# Substitutions in a nanobody against Gar1

The target is the H/ACA RNA-protein complex protein Gar1 from Caldiarchaeum subterraneum.

Target sequence: MRRHCGRLARSKPPSSRRLLLLGEAARVGERTIVVKARVVPRLAAKVFDSRGREVGYVSNVFGPVAGPLVSVKPVAEKTVKEGEPLYTEKH

Starting nanobody, numbered sequentially along the chain: QVQLQESGGGLEQPGGSLRLSCATSGVSFKQAVLGWYRQAPGKQRELVATFLRGDMVFYADFVEGRFTISRDNAKNTVYLQMNGLRPEDTAVYYCHAWVWNPRRNTFKQYWGQGTQVTVSS

All structures and changes in binding described here are computed predictions, not laboratory measurements.

Trial 1. The F107N mutant looks like a large step backward in predicted binding. In the binder's CDR3, F107 lies against target K81, G83, E84 and P85, and its backbone hydrogen-bonds to that of E82. With asparagine, the binder cannot be placed reliably, probably because a small polar amide cannot replace the ring's broad packing surface. The starting sequence remains the working design.

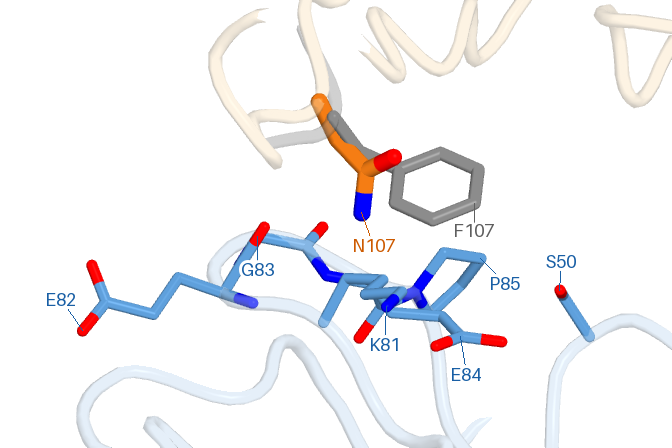
F107N overlaid on the earlier pose, with the old side chain gray, the new one orange, and target S50 and K81 to P85 blue. Only one of the repeated predictions is pictured each time, with dashes for its possible hydrogen bonds; a bond that most other predictions lack is treated as absent in the text.

Trial 2. With N105D and F107W together, the predicted affinity for the target falls sharply. In the working design, CDR3 residue N105 hydrogen-bonds to target K81, which F107 also touches. The double mutant has no dependable binding geometry, and this trial cannot divide the blame between the added charge and the larger ring. Neither is kept.

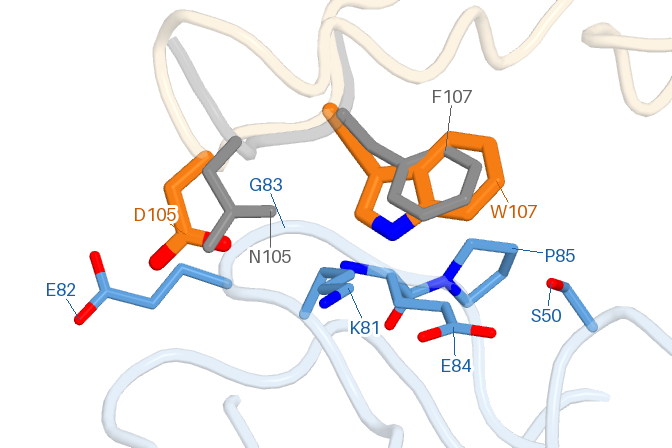
N105D and F107W overlaid on the earlier pose, beside target S50 and K81 to P85.

Trial 3. In this model, V33A with F107Y appears to leave the binder far worse at binding. V33, in CDR1, only grazes target S50, P85 and Y87, next to the patch under F107. Alanine removes bulk while tyrosine adds a hydroxyl, and either could disturb the fit, but the resulting complex is too uncertain to tell. Both are dropped.

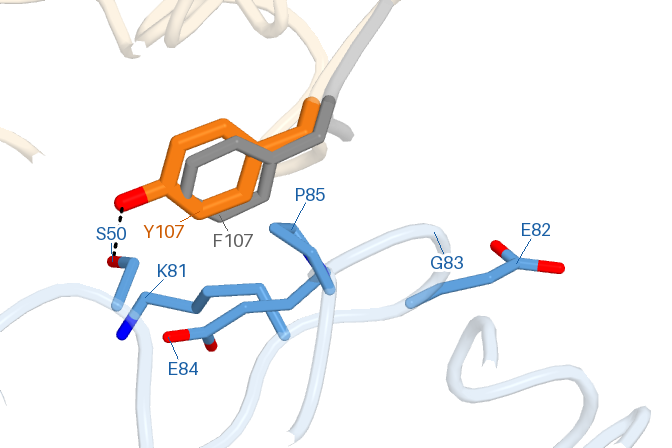
F107Y beside target S50 and K81 to P85.

Trial 4. Summary for T106R: a predicted improvement. The CDR3 threonine touches target E82 and hydrogen-bonds to its backbone. Arginine stays against E82 but trades that bond for a salt bridge. Pairing opposite charges plausibly explains the gain, although the binder also shifts on the target. T106R enters the working design.

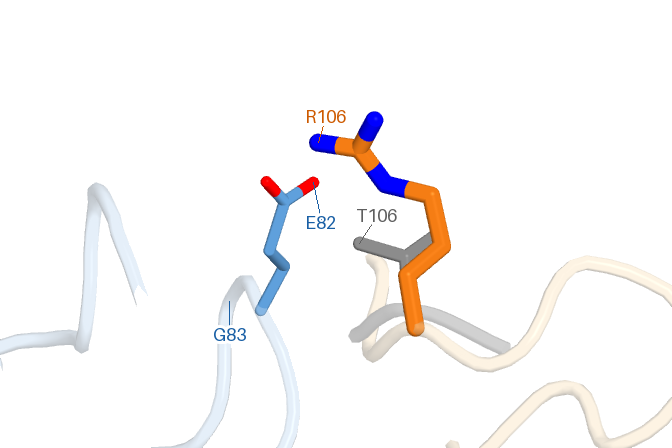
T106R with target E82 and G83.

Trial 5. As for F107W alone, the binder is predicted to end up binding far worse. Phenylalanine's fit along target K81 to P85 gives way to an uncertain placement. The larger indole seems hard to accommodate in this version of the interface, so F107 stays.

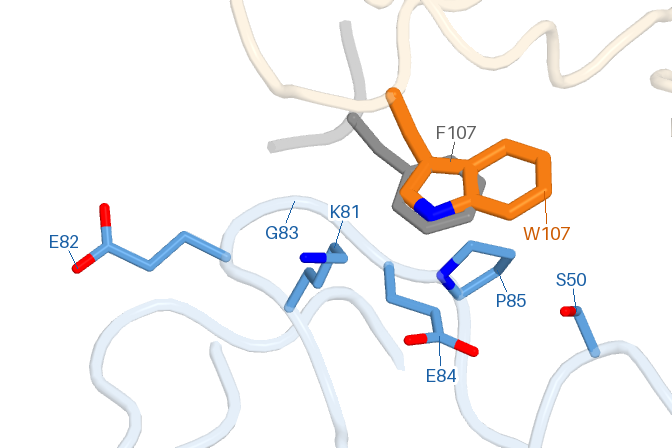
F107W with target S50 and K81 to P85.

Trial 6. The computed outcome of N105D alone is better engagement of the target. Asparagine's hydrogen bond to target K81 becomes a salt bridge with added packing, and binder W98 gains contact with target R38. Aspartate offers the lysine a negative charge on a side chain of nearly the same shape, which likely accounts for the benefit. N105D is kept, and the loss in trial 2 now points to F107W.

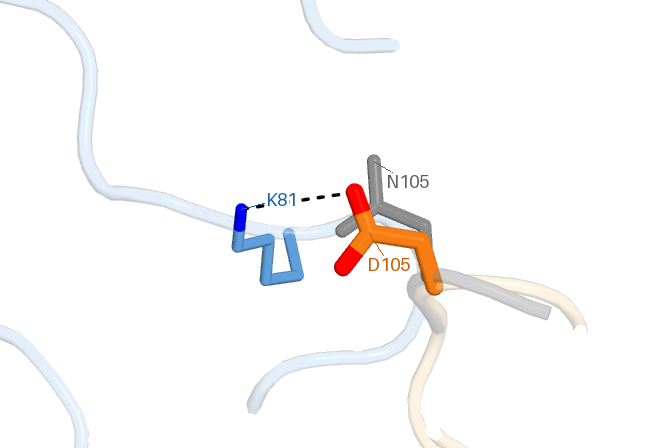
N105D with target K81.

Trial 7. The V57I mutant looks like a wash in the prediction. In CDR2, V57 hydrogen-bonds through its backbone to target S16, whereas isoleucine makes no lasting contact. That bond apparently contributes little, and V57 stays.

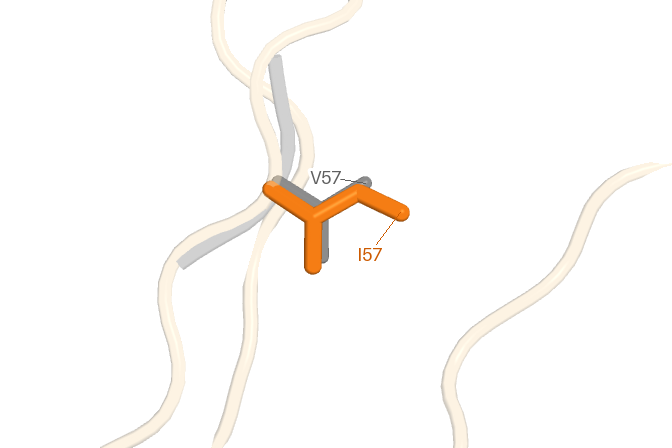
V57I, with no target residue near enough to draw.

Trial 8. With F107W, now alongside both D105 and R106, the modelled affinity falls steeply. F107 holds its usual place along target K81 to P85, but the tryptophan variant finds no reliable position. The neighbouring salt bridges evidently do not compensate, and the substitution is dropped.

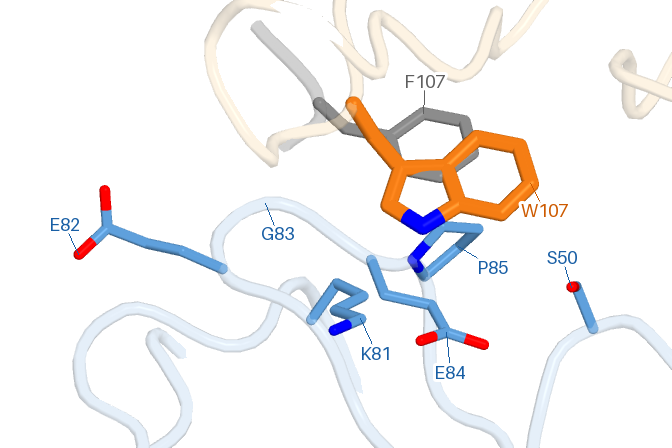
F107W near target S50 and K81 to P85.

Trial 9. In this model, R53E appears to leave the binder much worse at binding. Binder R53, in CDR2, shares a backbone hydrogen bond with target S50 and rests against S50 and R51. Reversing its charge might seem to relieve repulsion from R51, yet the complex becomes uncertain. Target D49 and E84 are also nearby and may repel a glutamate. R53 stays.

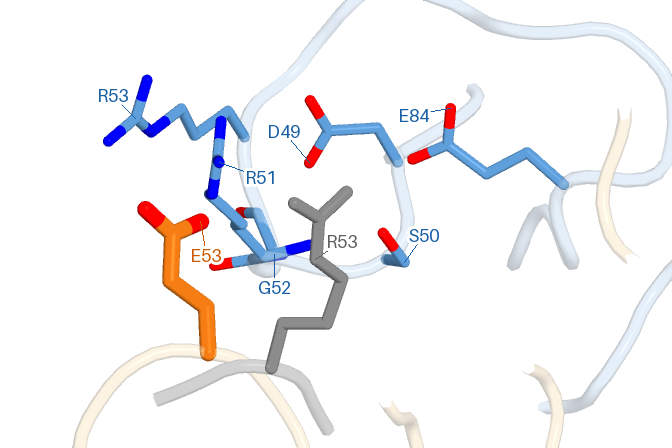
Binder R53E overlaid on the earlier pose, with the target's own D49 to R53 and E84.

Trial 10. Summary for W98E: a major predicted setback. This CDR3 tryptophan spans target E24, R38 and P85. Glutamate retains only the packing against P85 and brings a negative charge close to E24. Lost surface and repulsion probably both contribute, and W98 is retained.

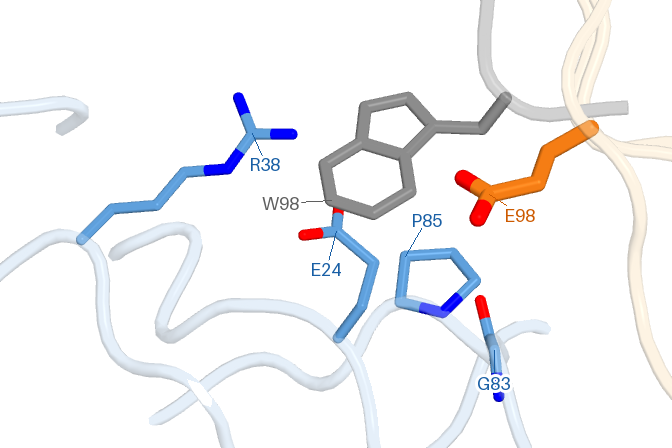
W98E with target E24, R38, G83 and P85.

Trial 11. As for F58V with W100Y, the binder is expected to end up binding better. In CDR2, F58 contacts target L19 and L20, while the smaller valine meets L19 and Y87. In CDR3, tyrosine settles against target K81, which W100 only brushes. Elsewhere, binder Y59 gains a backbone hydrogen bond to target K90, binder D61 comes to rest against that lysine, and W98 trades target R38 for G83. Smaller side chains may let the surfaces sit closer, but neither substitution can be credited alone. Both join the working design.

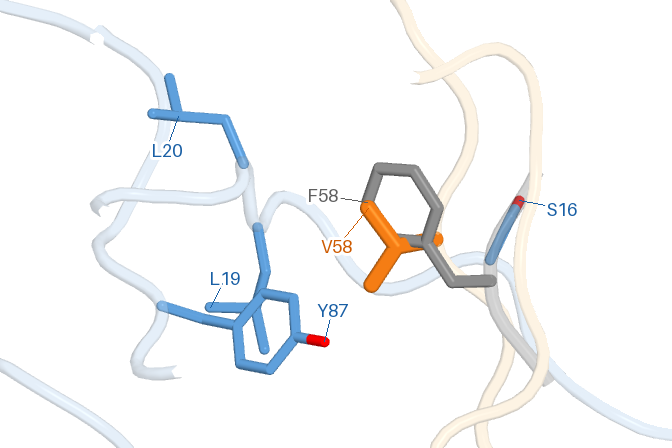
F58V with target S16, L19, L20 and Y87.

Trial 12. The predicted outcome of F51T is essentially no change in engagement. Neither residue at this CDR2 position keeps contact with the target. Binder L47 and M56 gain contacts with target L21 and L19, respectively, without evident benefit. F51 stays.

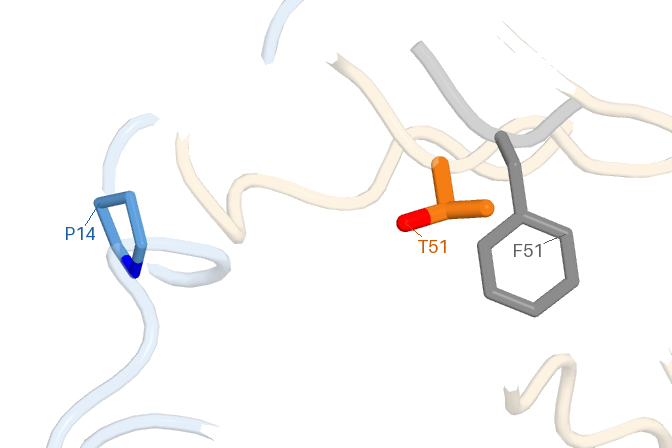
F51T with target P14.

Trial 13. Honestly, the R53V mutant looks like a wash for predicted binding. Valine preserves the backbone bond to target S50 and the packing against S50 and R51. It loses arginine's additional hydrogen bond to S50, but also removes a positive charge beside R51. These effects may cancel, or both may be small. R53 is retained.

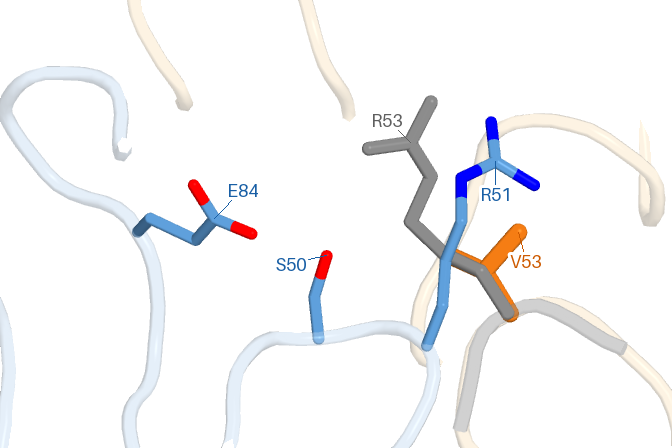
R53V with target S50, R51 and E84.

Trial 14. With V58I, the computed affinity stays about where it is. Both branched hydrophobic side chains lie against target L19 and Y87, so the extra carbon seems tolerated without reaching anything new. The working design keeps V58.

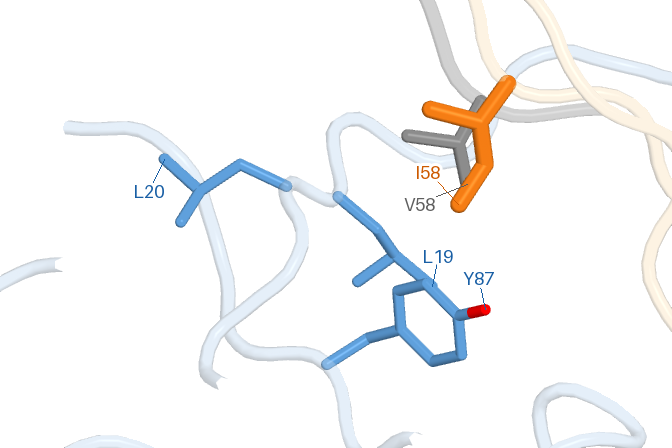
V58I with target L19, L20 and Y87.

Trial 15. In this model, V57I appears to leave the current working design no better or worse at binding. The V57 backbone now pairs with that of target S15, and isoleucine again has no persistent contact. As in trial 7, the link to this target loop seems dispensable. V57 stays.

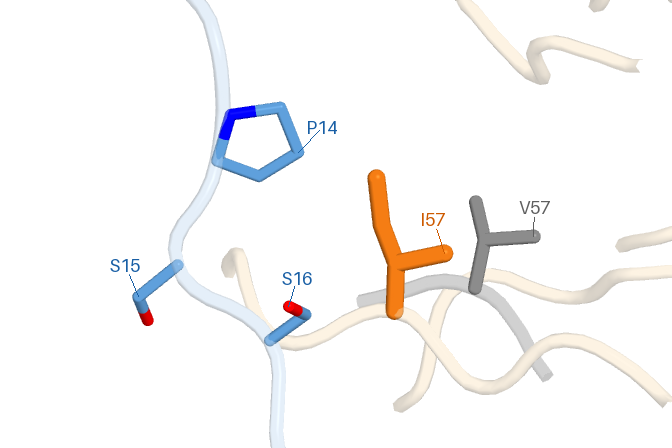
V57I with target P14, S15 and S16.

Trial 16. Summary for F107W on the design carrying V58 and Y100: a neutral change in predicted binding. Tryptophan reproduces phenylalanine's contacts with target S50, K81, G83, E84 and P85 and its backbone bond to E82, though binder V58 loses target Y87 and W98 loses G83. The interface formed in trial 11 may be secure enough to absorb the larger ring, but the contacts do not establish why. F107 stays.

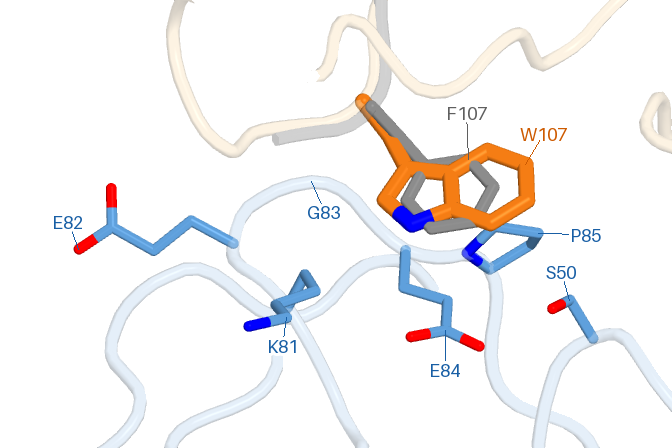
F107W alongside target S50 and K81 to P85.

Trial 17. As for R53I, the binder is predicted to bind about as well as before. Like valine, isoleucine gives up the charge and the extra hydrogen bond while keeping the backbone bond to target S50 and contact with S50 and R51. This suggests that the loss with R53E comes from adding glutamate more than from removing arginine. R53I is not carried forward.

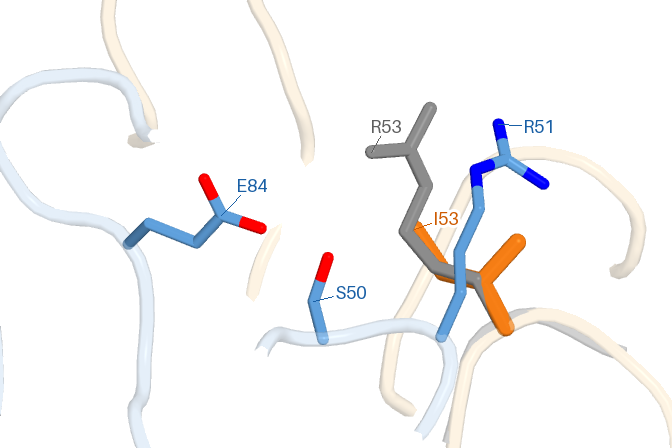
R53I with target S50, R51 and E84.

Trial 18. The modelled outcome of K108R is no real change in engagement. Although next to F107 in CDR3, neither lysine nor arginine makes sustained contact with the target, which fits a neutral result. K108 stays.

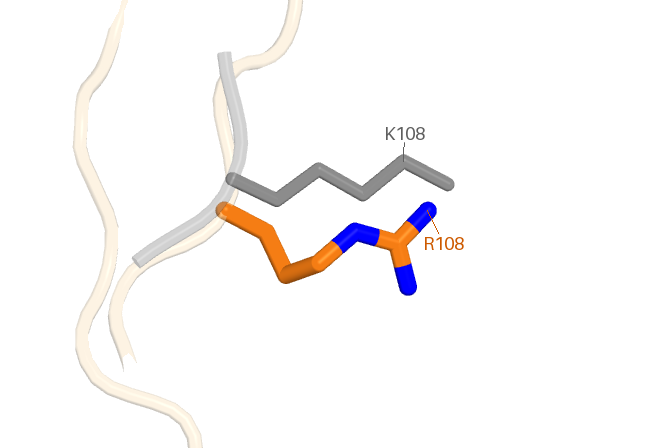
K108R, with no target residue close enough to draw.

The best design carries F58V, W100Y, N105D and R106 from T106R. It has a confidently modelled interface and is predicted to bind far better than the starting nanobody.

Final sequence: QVQLQESGGGLEQPGGSLRLSCATSGVSFKQAVLGWYRQAPGKQRELVATFLRGDMVVYADFVEGRFTISRDNAKNTVYLQMNGLRPEDTAVYYCHAWVYNPRRDRFKQYWGQGTQVTVSS

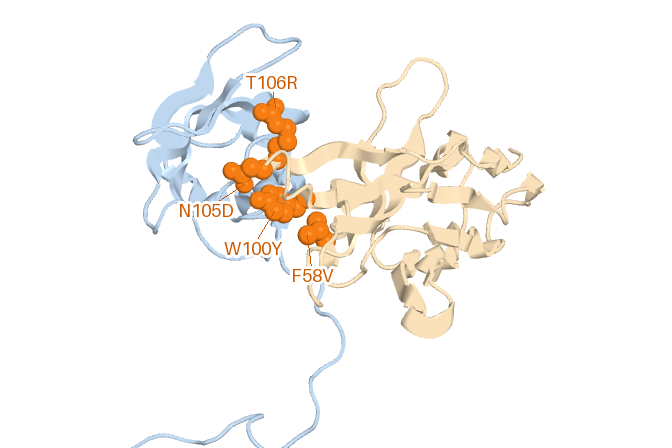
The final complex, with the target pale blue, the binder pale orange and the side chains that differ from the start as orange spheres.

The predictions favor a binder whose CDR3 covers target K81 to P85 with aromatic side chains and matches the charges there. Binder F107 lies along this stretch, with W98 against target E24, G83 and P85. An acidic residue at binder position 105 pairs with target K81 and a basic one at 106 with target E82, and each brings a predicted gain as a single substitution.

In CDR2, the predictions favor a compact hydrophobic residue, valine or isoleucine, at 58 against target L19 and Y87, although the gain is seen only together with Y100 against target K81. Binder position 53 accepts arginine, valine or isoleucine, all of which keep the backbone bond to target S50. The substitutions tried at binder positions 51, 57 and 108 make little difference.

The predictions argue against glutamate at binder positions 53 and 98 and asparagine at 107. Phenylalanine is the safest choice at 107: tyrosine fares badly in its only trial, paired with V33A, and tryptophan is tolerated only once V58 and Y100 are present, with no gain even then.